A site that mixes exposed aromatic rings with charged and amide side chains poses a chemical problem: a binder has to cover the nonpolar surface without leaving the polar groups cut off from water and unpaired. The site here was on small ribosomal subunit protein bS16 from Chlamydiota, and the binder was a nanobody. All structures and binding effects below were computed, not measured.

Target sequence: MAVKIRLRQQGRTNRQTYRLVACDTHVKRDGKYLDNLGWYDPFMAENNAKLNEEKTLHWLNLGAEMTHEAKQLIARVAPGIIKQWNDKREARKVKLAAKRRANRKKSAEPAKETGSKKSAK

Starting nanobody: DVQLVESGGGLVQAGGSLRLSCAASGFTFSDKYMYWGRQAPGKGREWVSGINPSGSQAAYASSVKGRFTISRDNAKNTLYLQMNNLKPEDTALYYCVKSNSKILFFGNLDDPDYYWGQGTQVTVSS

Backbone model:
Amino acid sequence: MAVKIRLRQQGRTNRQTYRLVACDTHVKRDGKYLDNLGWYDPFMAENNAKLNEEKTLHWLNLGAEMTHEAKQLIARVAPGIIKQWNDKREARKVKLAAKRRANRKKSAEPAKETGSKKSAK
Amino acid sequence: DVQLVESGGGLVQAGGSLRLSCAASGFTFSDKYMYWGRQAPGKGREWVSGINPSGSQAAYASSVKGRFTISRDNAKNTLYLQMNNLKPEDTALYYCVKSNSKILFFGNLDDPDYYWGQGTQVTVSS
């Protein structure tokens, strides 16, 4: 199941407010969602957004992707979440690159190590 | 081929009024969320107001709420900003802004999803 964090339209056509939600990517924008993460009300002059940071991190840690507006809202309201998310993505890139380097080295070493020696590690 | 041409700026005394217009072309105006932004001398840009495609809902920065009114005429592809009770701190270059977003969203001002016009200067003297 692919999960996306997005802003879901709420309220009346005349006064649209938004709920930040985790949902299945294949569900229509205003359809059923998996979790309520917060809200955004562009009509409030101040304090116009709030989010549950614990829930938001939970879904991001499970690999949820963010829509453009959701990412910007989270970055504004709780920038620490975006920093953690970026740090995890960078750590994953470094780990994956190290794994690929190790695999290339392992493939070359068996080809070179045709001798009688049992591994001496 | 998106064009946003602002007009209606000028010099006005504090307490006065101006009405800004933005002639839009090169896209389906009635489908888009539209905004006004501004940039005061020596300062960064800021959002002023935004309006949904039908014109039925509008939002305002706290500094202008109650004094400014955004509106649109979809038959004329024109966005408006009525500015009343102007103050010297309203002195700025005012920009018409188009968004491709499907929501009314005051996002990052440098986001390429926002298309900014050339602006019209408003100067409020004390």

Numbering is sequential along each chain and follows no antibody scheme. In the starting model, the binder's CDR2 residue Gln57 hydrogen-bonded to the target backbone at Thr13 and Asn14 and lay against Asn14, Gln16 and Phe43. In CDR3, Ile103 met target Tyr18 and Glu69, Phe105 sat against target Tyr40, Gln72 and Leu73, and Asp111 hydrogen-bonded to target Gln72. Each trial was made from, and compared with, the working design, meaning the best so far.

## Trial 1: L104V+F106G

L104V+F106G was predicted to render the binder far less potent at binding the target than the starting design. Both CDR3 residues had brushed target Tyr40 and Pro42, with Phe106 also reaching target Arg76, and the variant could not be placed reliably. Such light contacts hardly explained the loss, though a branched valine or flexible glycine may have altered the loop's shape.

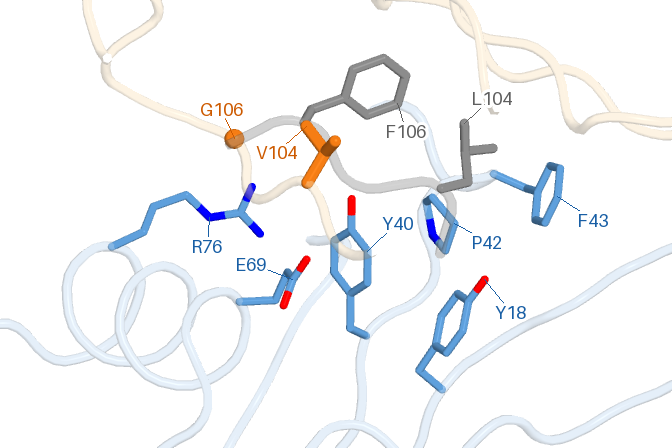
L104V+F106G overlaid on the earlier pose, with old side chains gray, new ones orange, and target residues, including Tyr40, Pro42 and Arg76, blue. Here and below, any dashes link polar atoms that lie close in one sampled model; the discussion ignores those that don't recur across predictions.

## Trial 2: Q57H+F106D

For Q57H+F106D, the computed consequence was that binding worsened greatly. No dependable pose remained to preserve the bonds from binder Gln57 to the target's Thr13 and Asn14. Histidine may have fitted that loop poorly, or aspartate may have been costly beside target Tyr40 and Pro42.

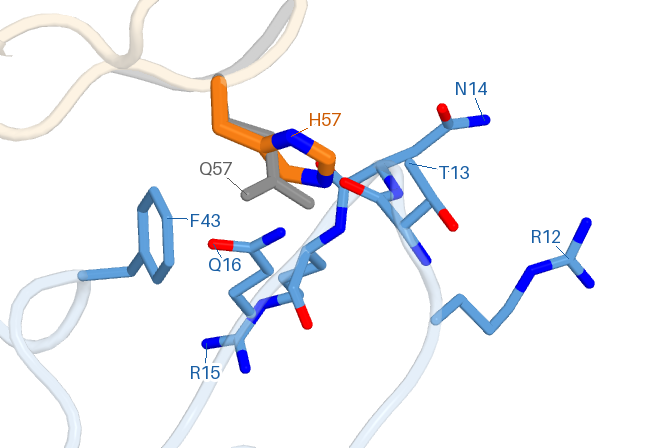
Q57H overlaid on the earlier pose, near target Thr13, Asn14, Gln16 and Phe43.

## Trial 3: D111L

Following D111L, the binder was expected to hold the target less tightly. Binder Asp111 had hydrogen-bonded to Gln72 on a target helix, whereas the leucine variant had no trustworthy placement. Leucine's side chain cannot accept a hydrogen bond, so this single replacement suggested that a polar partner for Gln72 was useful.

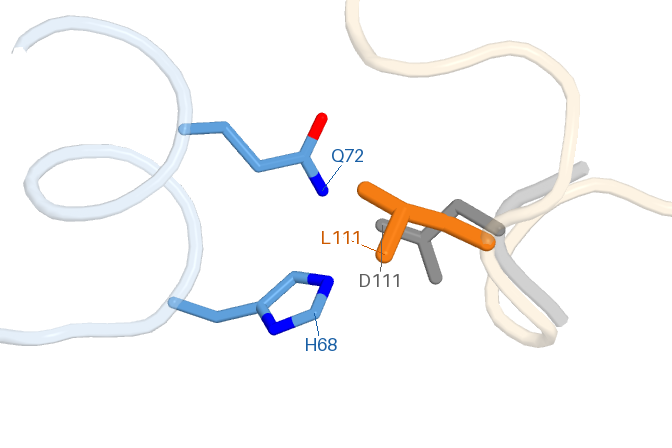
D111L overlaid on the earlier pose, beside target His68 and Gln72.

## Trial 4: K102R+F105A+F106H

K102R+F105A+F106H made the binder, in the model, far less potent than the working design, and its docking became uncertain. Binder Lys102 had made no lasting contact and Phe106 only light ones, but Phe105 had rested against target Tyr40, Gln72 and Leu73. Removing that ring was a plausible cause, although it was not tested separately.

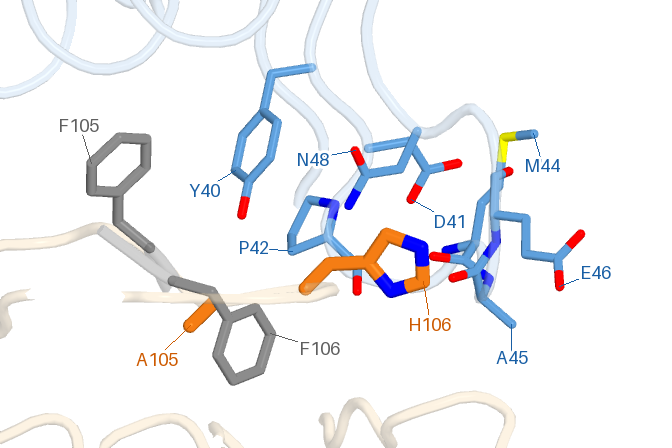
F105A+F106H overlaid on the earlier pose, with target Tyr40, Pro42 and Ala45.

## Trial 5: Q57S+F105H

The predicted consequence of Q57S+F105H was much poorer binding, with no well-defined complex. Serine may have been too short to reach the target backbone at Thr13 and Asn14 as binder Gln57 had. Histidine, smaller and more polar than Phe105, may also have covered target Tyr40 and Leu73 less well.

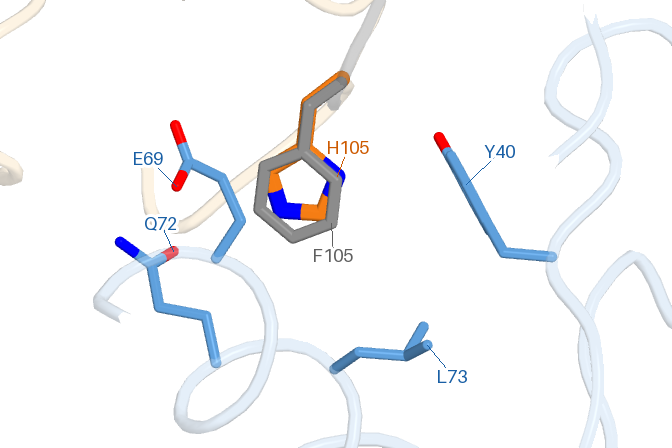
F105H overlaid on the earlier pose, among target Tyr40, Glu69, Gln72 and Leu73.

## Trial 6: A59Y+I103V

After A59Y+I103V, the nanobody was predicted to bind far less tightly and could not be positioned with confidence. Binder Ala59 had only grazed target Pro42 and Phe43, while Ile103 had leaned on target Tyr18 and Glu69. Tyrosine might have crowded the first patch, or valine underfilled the second.

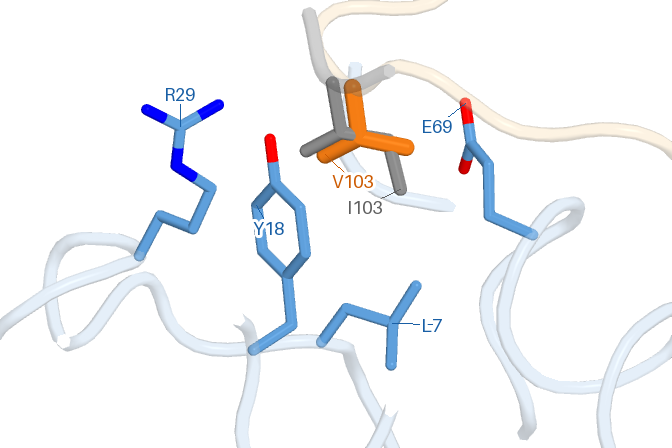
I103V with target Leu7, Tyr18, Arg29 and Glu69.

## Trial 7: S54D+A59I+D113S

S54D+A59I+D113S was predicted to render the binder more potent. In CDR2, Ile59 settled against target Pro42, which alanine had scarcely reached, plausibly because a longer aliphatic chain suited the nonpolar proline ring. In CDR3, Ser113 lay against target His68 and hydrogen-bonded to it, where aspartate had made only glancing contact. Binder position 54 had no steady contact before or after. No one replacement could be credited, and all three entered the working design.

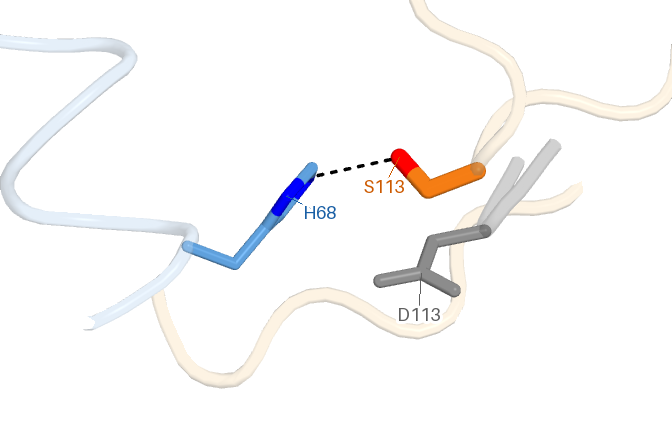
D113S beside target His68.

## Trial 8: L104Y+F105H

With L104Y+F105H, modelled binding worsened sharply and the pose became unreliable. In the working design, the backbone of Leu104 hydrogen-bonded to target Tyr40, and Phe105 contacted target Tyr40, Gln72, Leu73 and Arg76. A bulky tyrosine could have shifted that backbone, while histidine could have weakened the neighboring nonpolar packing.

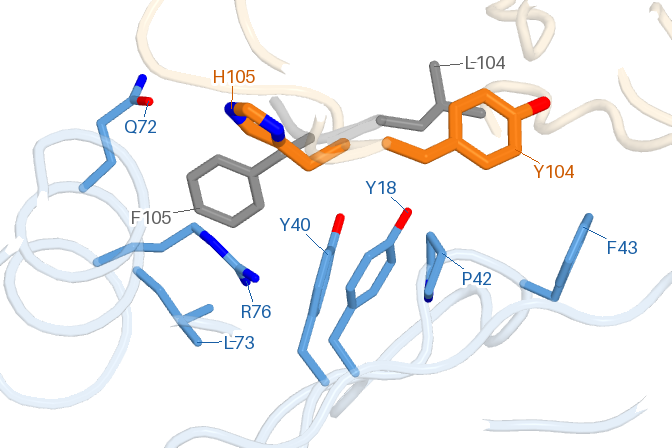
L104Y+F105H with target Tyr40, Pro42, Gln72, Leu73 and Arg76.

## Trial 9: Q57L

Following Q57L, the binder was expected to bind more tightly. Binder Gln57 had by then been bonding to the backbone of target Thr13 and touching Phe43. Leucine gave up the hydrogen bond but fitted against target Asn14, Gln16 and Phe43, and binder Asp111 gained packing with target Gln72. Nonpolar coverage beside the Phe43 ring was apparently worth more than a bond that water could also supply. Leu57 was carried forward.

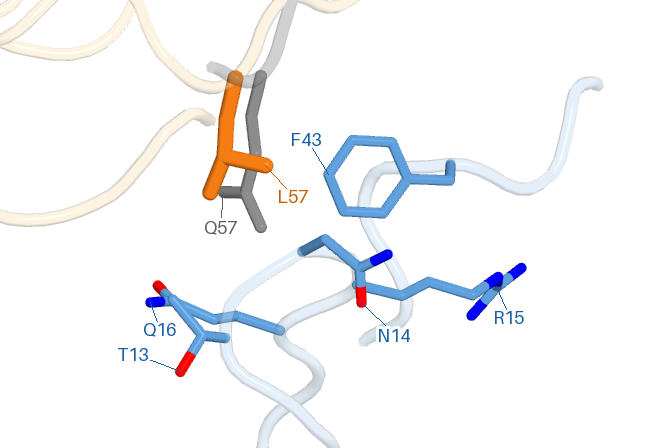
Q57L among target Thr13, Asn14, Gln16 and Phe43.

## Trial 10: K102H+F105Q+N108L

K102H+F105Q+N108L left the binder far less potent by prediction, without a credible bound arrangement. Binder Lys102 had rested on target Glu69 and bonded to it through its own backbone, while Asn108 had skimmed target Ala75 and Arg76. Exchanging the Phe105 ring for a polar amide beside target Tyr40 and Leu73 was a likely contributor, though the other replacements could also have mattered.

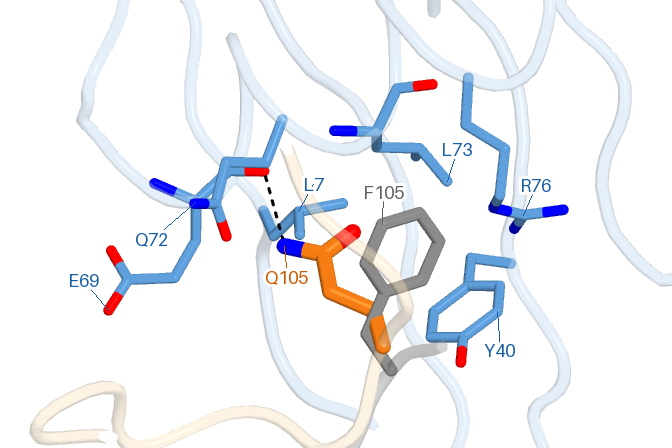
F105Q with target Tyr40, Gln72, Leu73 and Arg76.

## Trial 11: F105Y+Y114L

For F105Y+Y114L, the computed result was a large loss of binding, and the new contacts could not be established. Binder Tyr114 had only brushed target Gln72. The hydroxyl added at binder position 105 may have lacked room or a partner near target Tyr40 and Leu73, or Tyr114 may have been supporting the CDR3 fold.

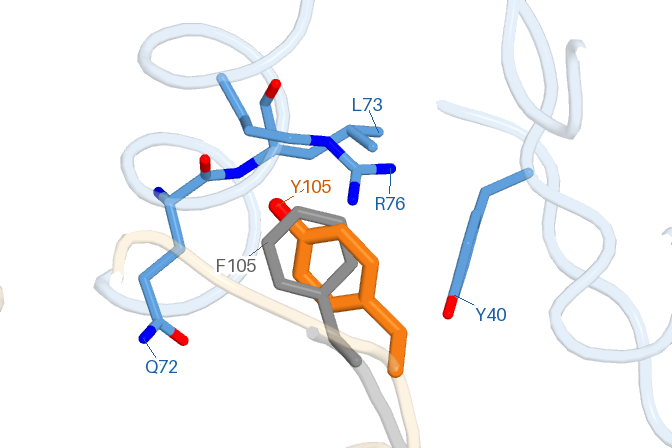
F105Y overlaid on the earlier pose, among target Tyr40, Gln72, Leu73 and Arg76.

## Trial 12: I103F+N108R

After I103F+N108R, the nanobody was predicted to grip the target more tightly. Binder Phe103 kept isoleucine's contacts with target Leu7, Tyr18 and Glu69 and added Tyr40, suggesting that a ring better filled this tyrosine-lined strand surface. Binder Arg108 lay along target Ala75 and Arg76, which asparagine had hardly reached, probably through its length, since the two arginines share a charge.

Elsewhere, binder Ser101 gained a hydrogen bond to target His68 as Ser113 lost its own, and Asp111 regained one to target Gln72. Both replacements joined the working design, their separate contributions unknown.

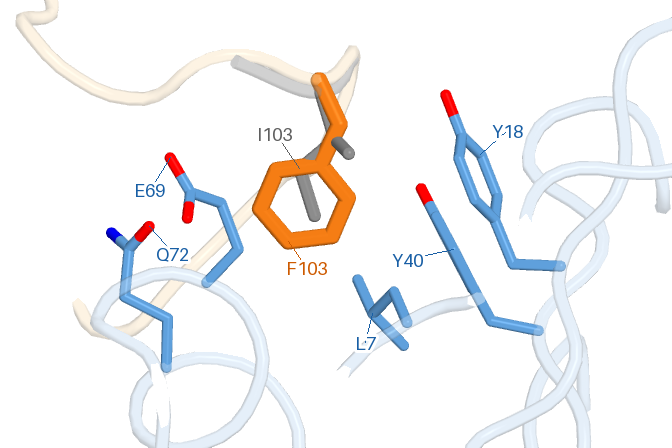
I103F among target Leu7, Tyr18, Tyr40 and Glu69.

## Trial 13: S113H

S113H was predicted to make the binder less potent than the working design. Serine had lightly touched target His68 and Gln72, and histidine pressed against His68. Around target Gln72, binder Phe103 gained packing and Tyr114 a hydrogen bond, but Asp111 lost its bond. The added contacts may not have repaid that loss, a reading consistent with D111L.

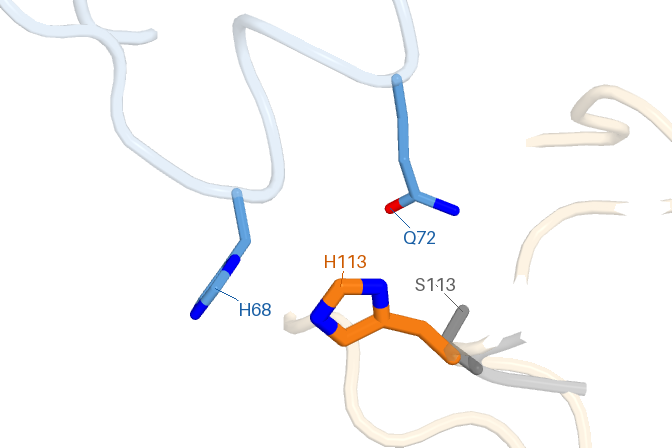
S113H beside target His68 and Gln72.

## Trial 14: L57Y+L104I

The modelled consequence of L57Y+L104I was much weaker binding, with no convincing pose. Tyrosine may have been too large for the place binder Leu57 occupied against target Asn14, Gln16 and Phe43. Alternatively, isoleucine, which branches next to the main chain, may have disturbed the backbone bond from binder position 104 to target Tyr40.

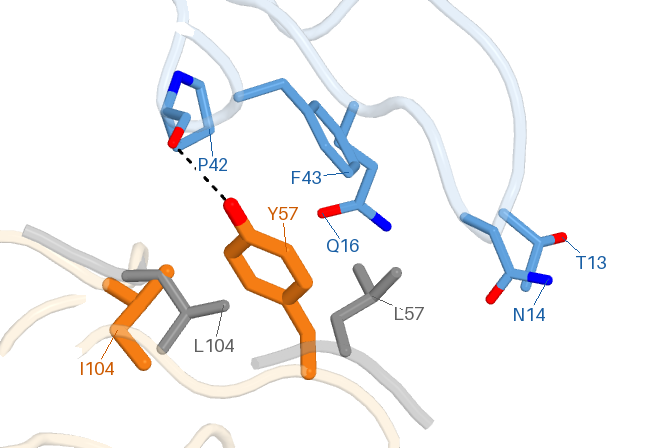
L57Y+L104I with target Asn14, Gln16, Pro42 and Phe43.

## Trial 15: S101A+S113K

Following S101A+S113K, the binder was expected to bind far less tightly, and its placement was unresolved. Alanine removed the hydroxyl of binder Ser101, a residue that had hydrogen-bonded to target His68 and Gln72. Lysine put a long, charged chain where binder Ser113 had just touched the same pair. Either could have upset this polar cluster.

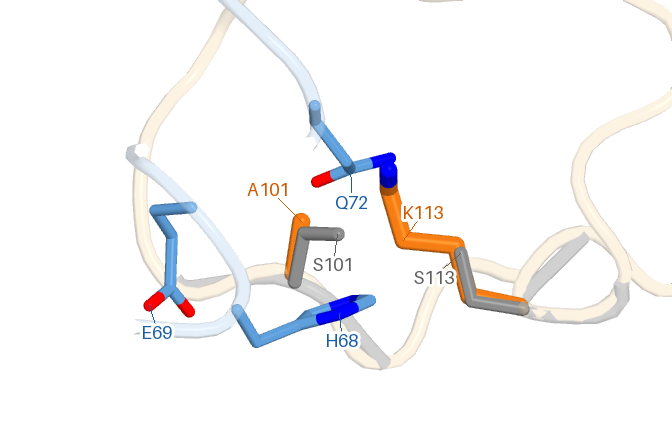
S101A+S113K overlaid on the earlier pose, near target His68, Glu69 and Gln72.

## Trial 16: K102T+F106D+R108Q

K102T+F106D+R108Q rendered the binder far less potent in the prediction, which gave no reliable complex. The backbones of binder Lys102 and Phe106 had bonded to target Glu69 and Arg76, respectively, and Arg108 had lain on target Ala75 and Arg76. The new residues could in principle keep those backbone bonds, so altered loop shape or lost packing may have been responsible.

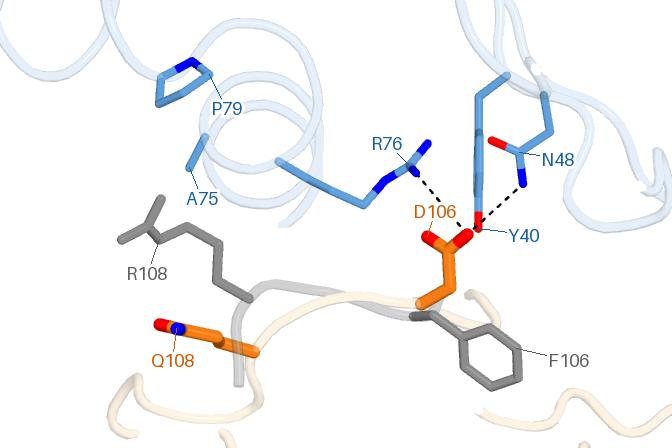
F106D+R108Q with target Tyr40, Ala75, Arg76 and Pro79.

## Trial 17: F103A+F106E

With F103A+F106E, computed binding fell steeply and no secure pose emerged. Alanine presumably could not span target Leu7, Tyr18, Tyr40 and Glu69 as binder Phe103 had. Glutamate replaced binder Phe106, whose backbone had bonded to target Arg76, and any attraction between the opposite charges was evidently too little to compensate.

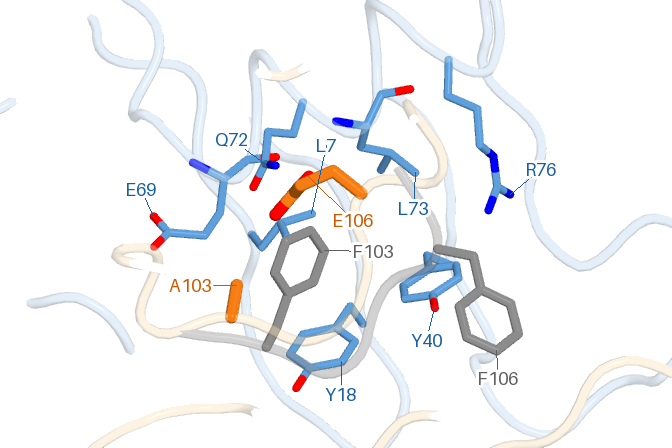
F103A+F106E overlaid on the earlier pose, with target Leu7, Tyr18, Tyr40, Glu69 and Arg76.

## The resulting design

The best design was that of trial 12, which carried S54D+Q57L+A59I+I103F+N108R+D113S. It was predicted to bind far better than the start, and its interface was modelled with confidence.

Final nanobody: DVQLVESGGGLVQAGGSLRLSCAASGFTFSDKYMYWGRQAPGKGREWVSGINPDGSLAIYASSVKGRFTISRDNAKNTLYLQMNNLKPEDTALYYCVKSNSKFLFFGRLDDPSYYWGQGTQVTVSS

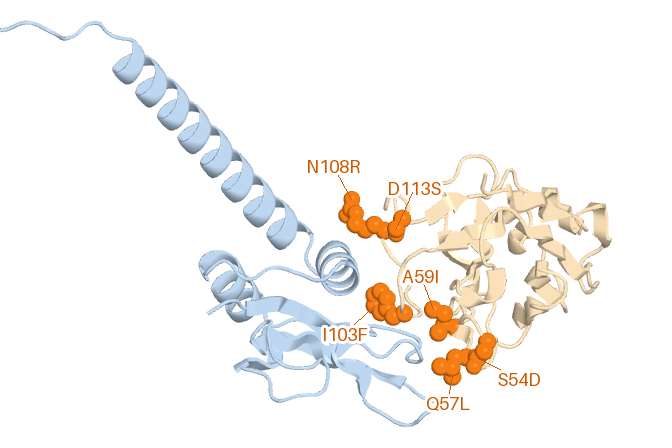
The whole final complex, with the target pale blue, the binder pale orange, and side chains that differ from the start as orange spheres.

## What the predictions favored

The predictions favored an aromatic center in CDR3, with Phe103 over target Leu7, Tyr18, Tyr40 and Glu69, and Phe105 against target Tyr40, Gln72, Leu73 and Arg76. Alternating with these, binder Lys102, Leu104 and Phe106 made backbone bonds to target Glu69, Tyr40 and Arg76, respectively. Every trial that altered binder position 102, 104, 105 or 106, or shrank 103, fared far worse, although each involved more than one replacement.

In CDR2, they favored medium aliphatic side chains, with Leu57 against target Asn14, Gln16 and Phe43, and Ile59 against target Pro42 and Phe43. Along the target helix, they favored the binder's long Arg108 by Ala75 and Arg76, and its small polar Ser101, Asp111 and Ser113 around His68 and Gln72. Of the gains, only Leu57 was isolated.

The clearest things to avoid were leucine at binder position 111 and histidine at 113, each of which weakened predicted binding by itself. Acidic residues at 106 and tyrosine at 57 or 59 also looked unfavorable, on the weaker evidence of combined replacements.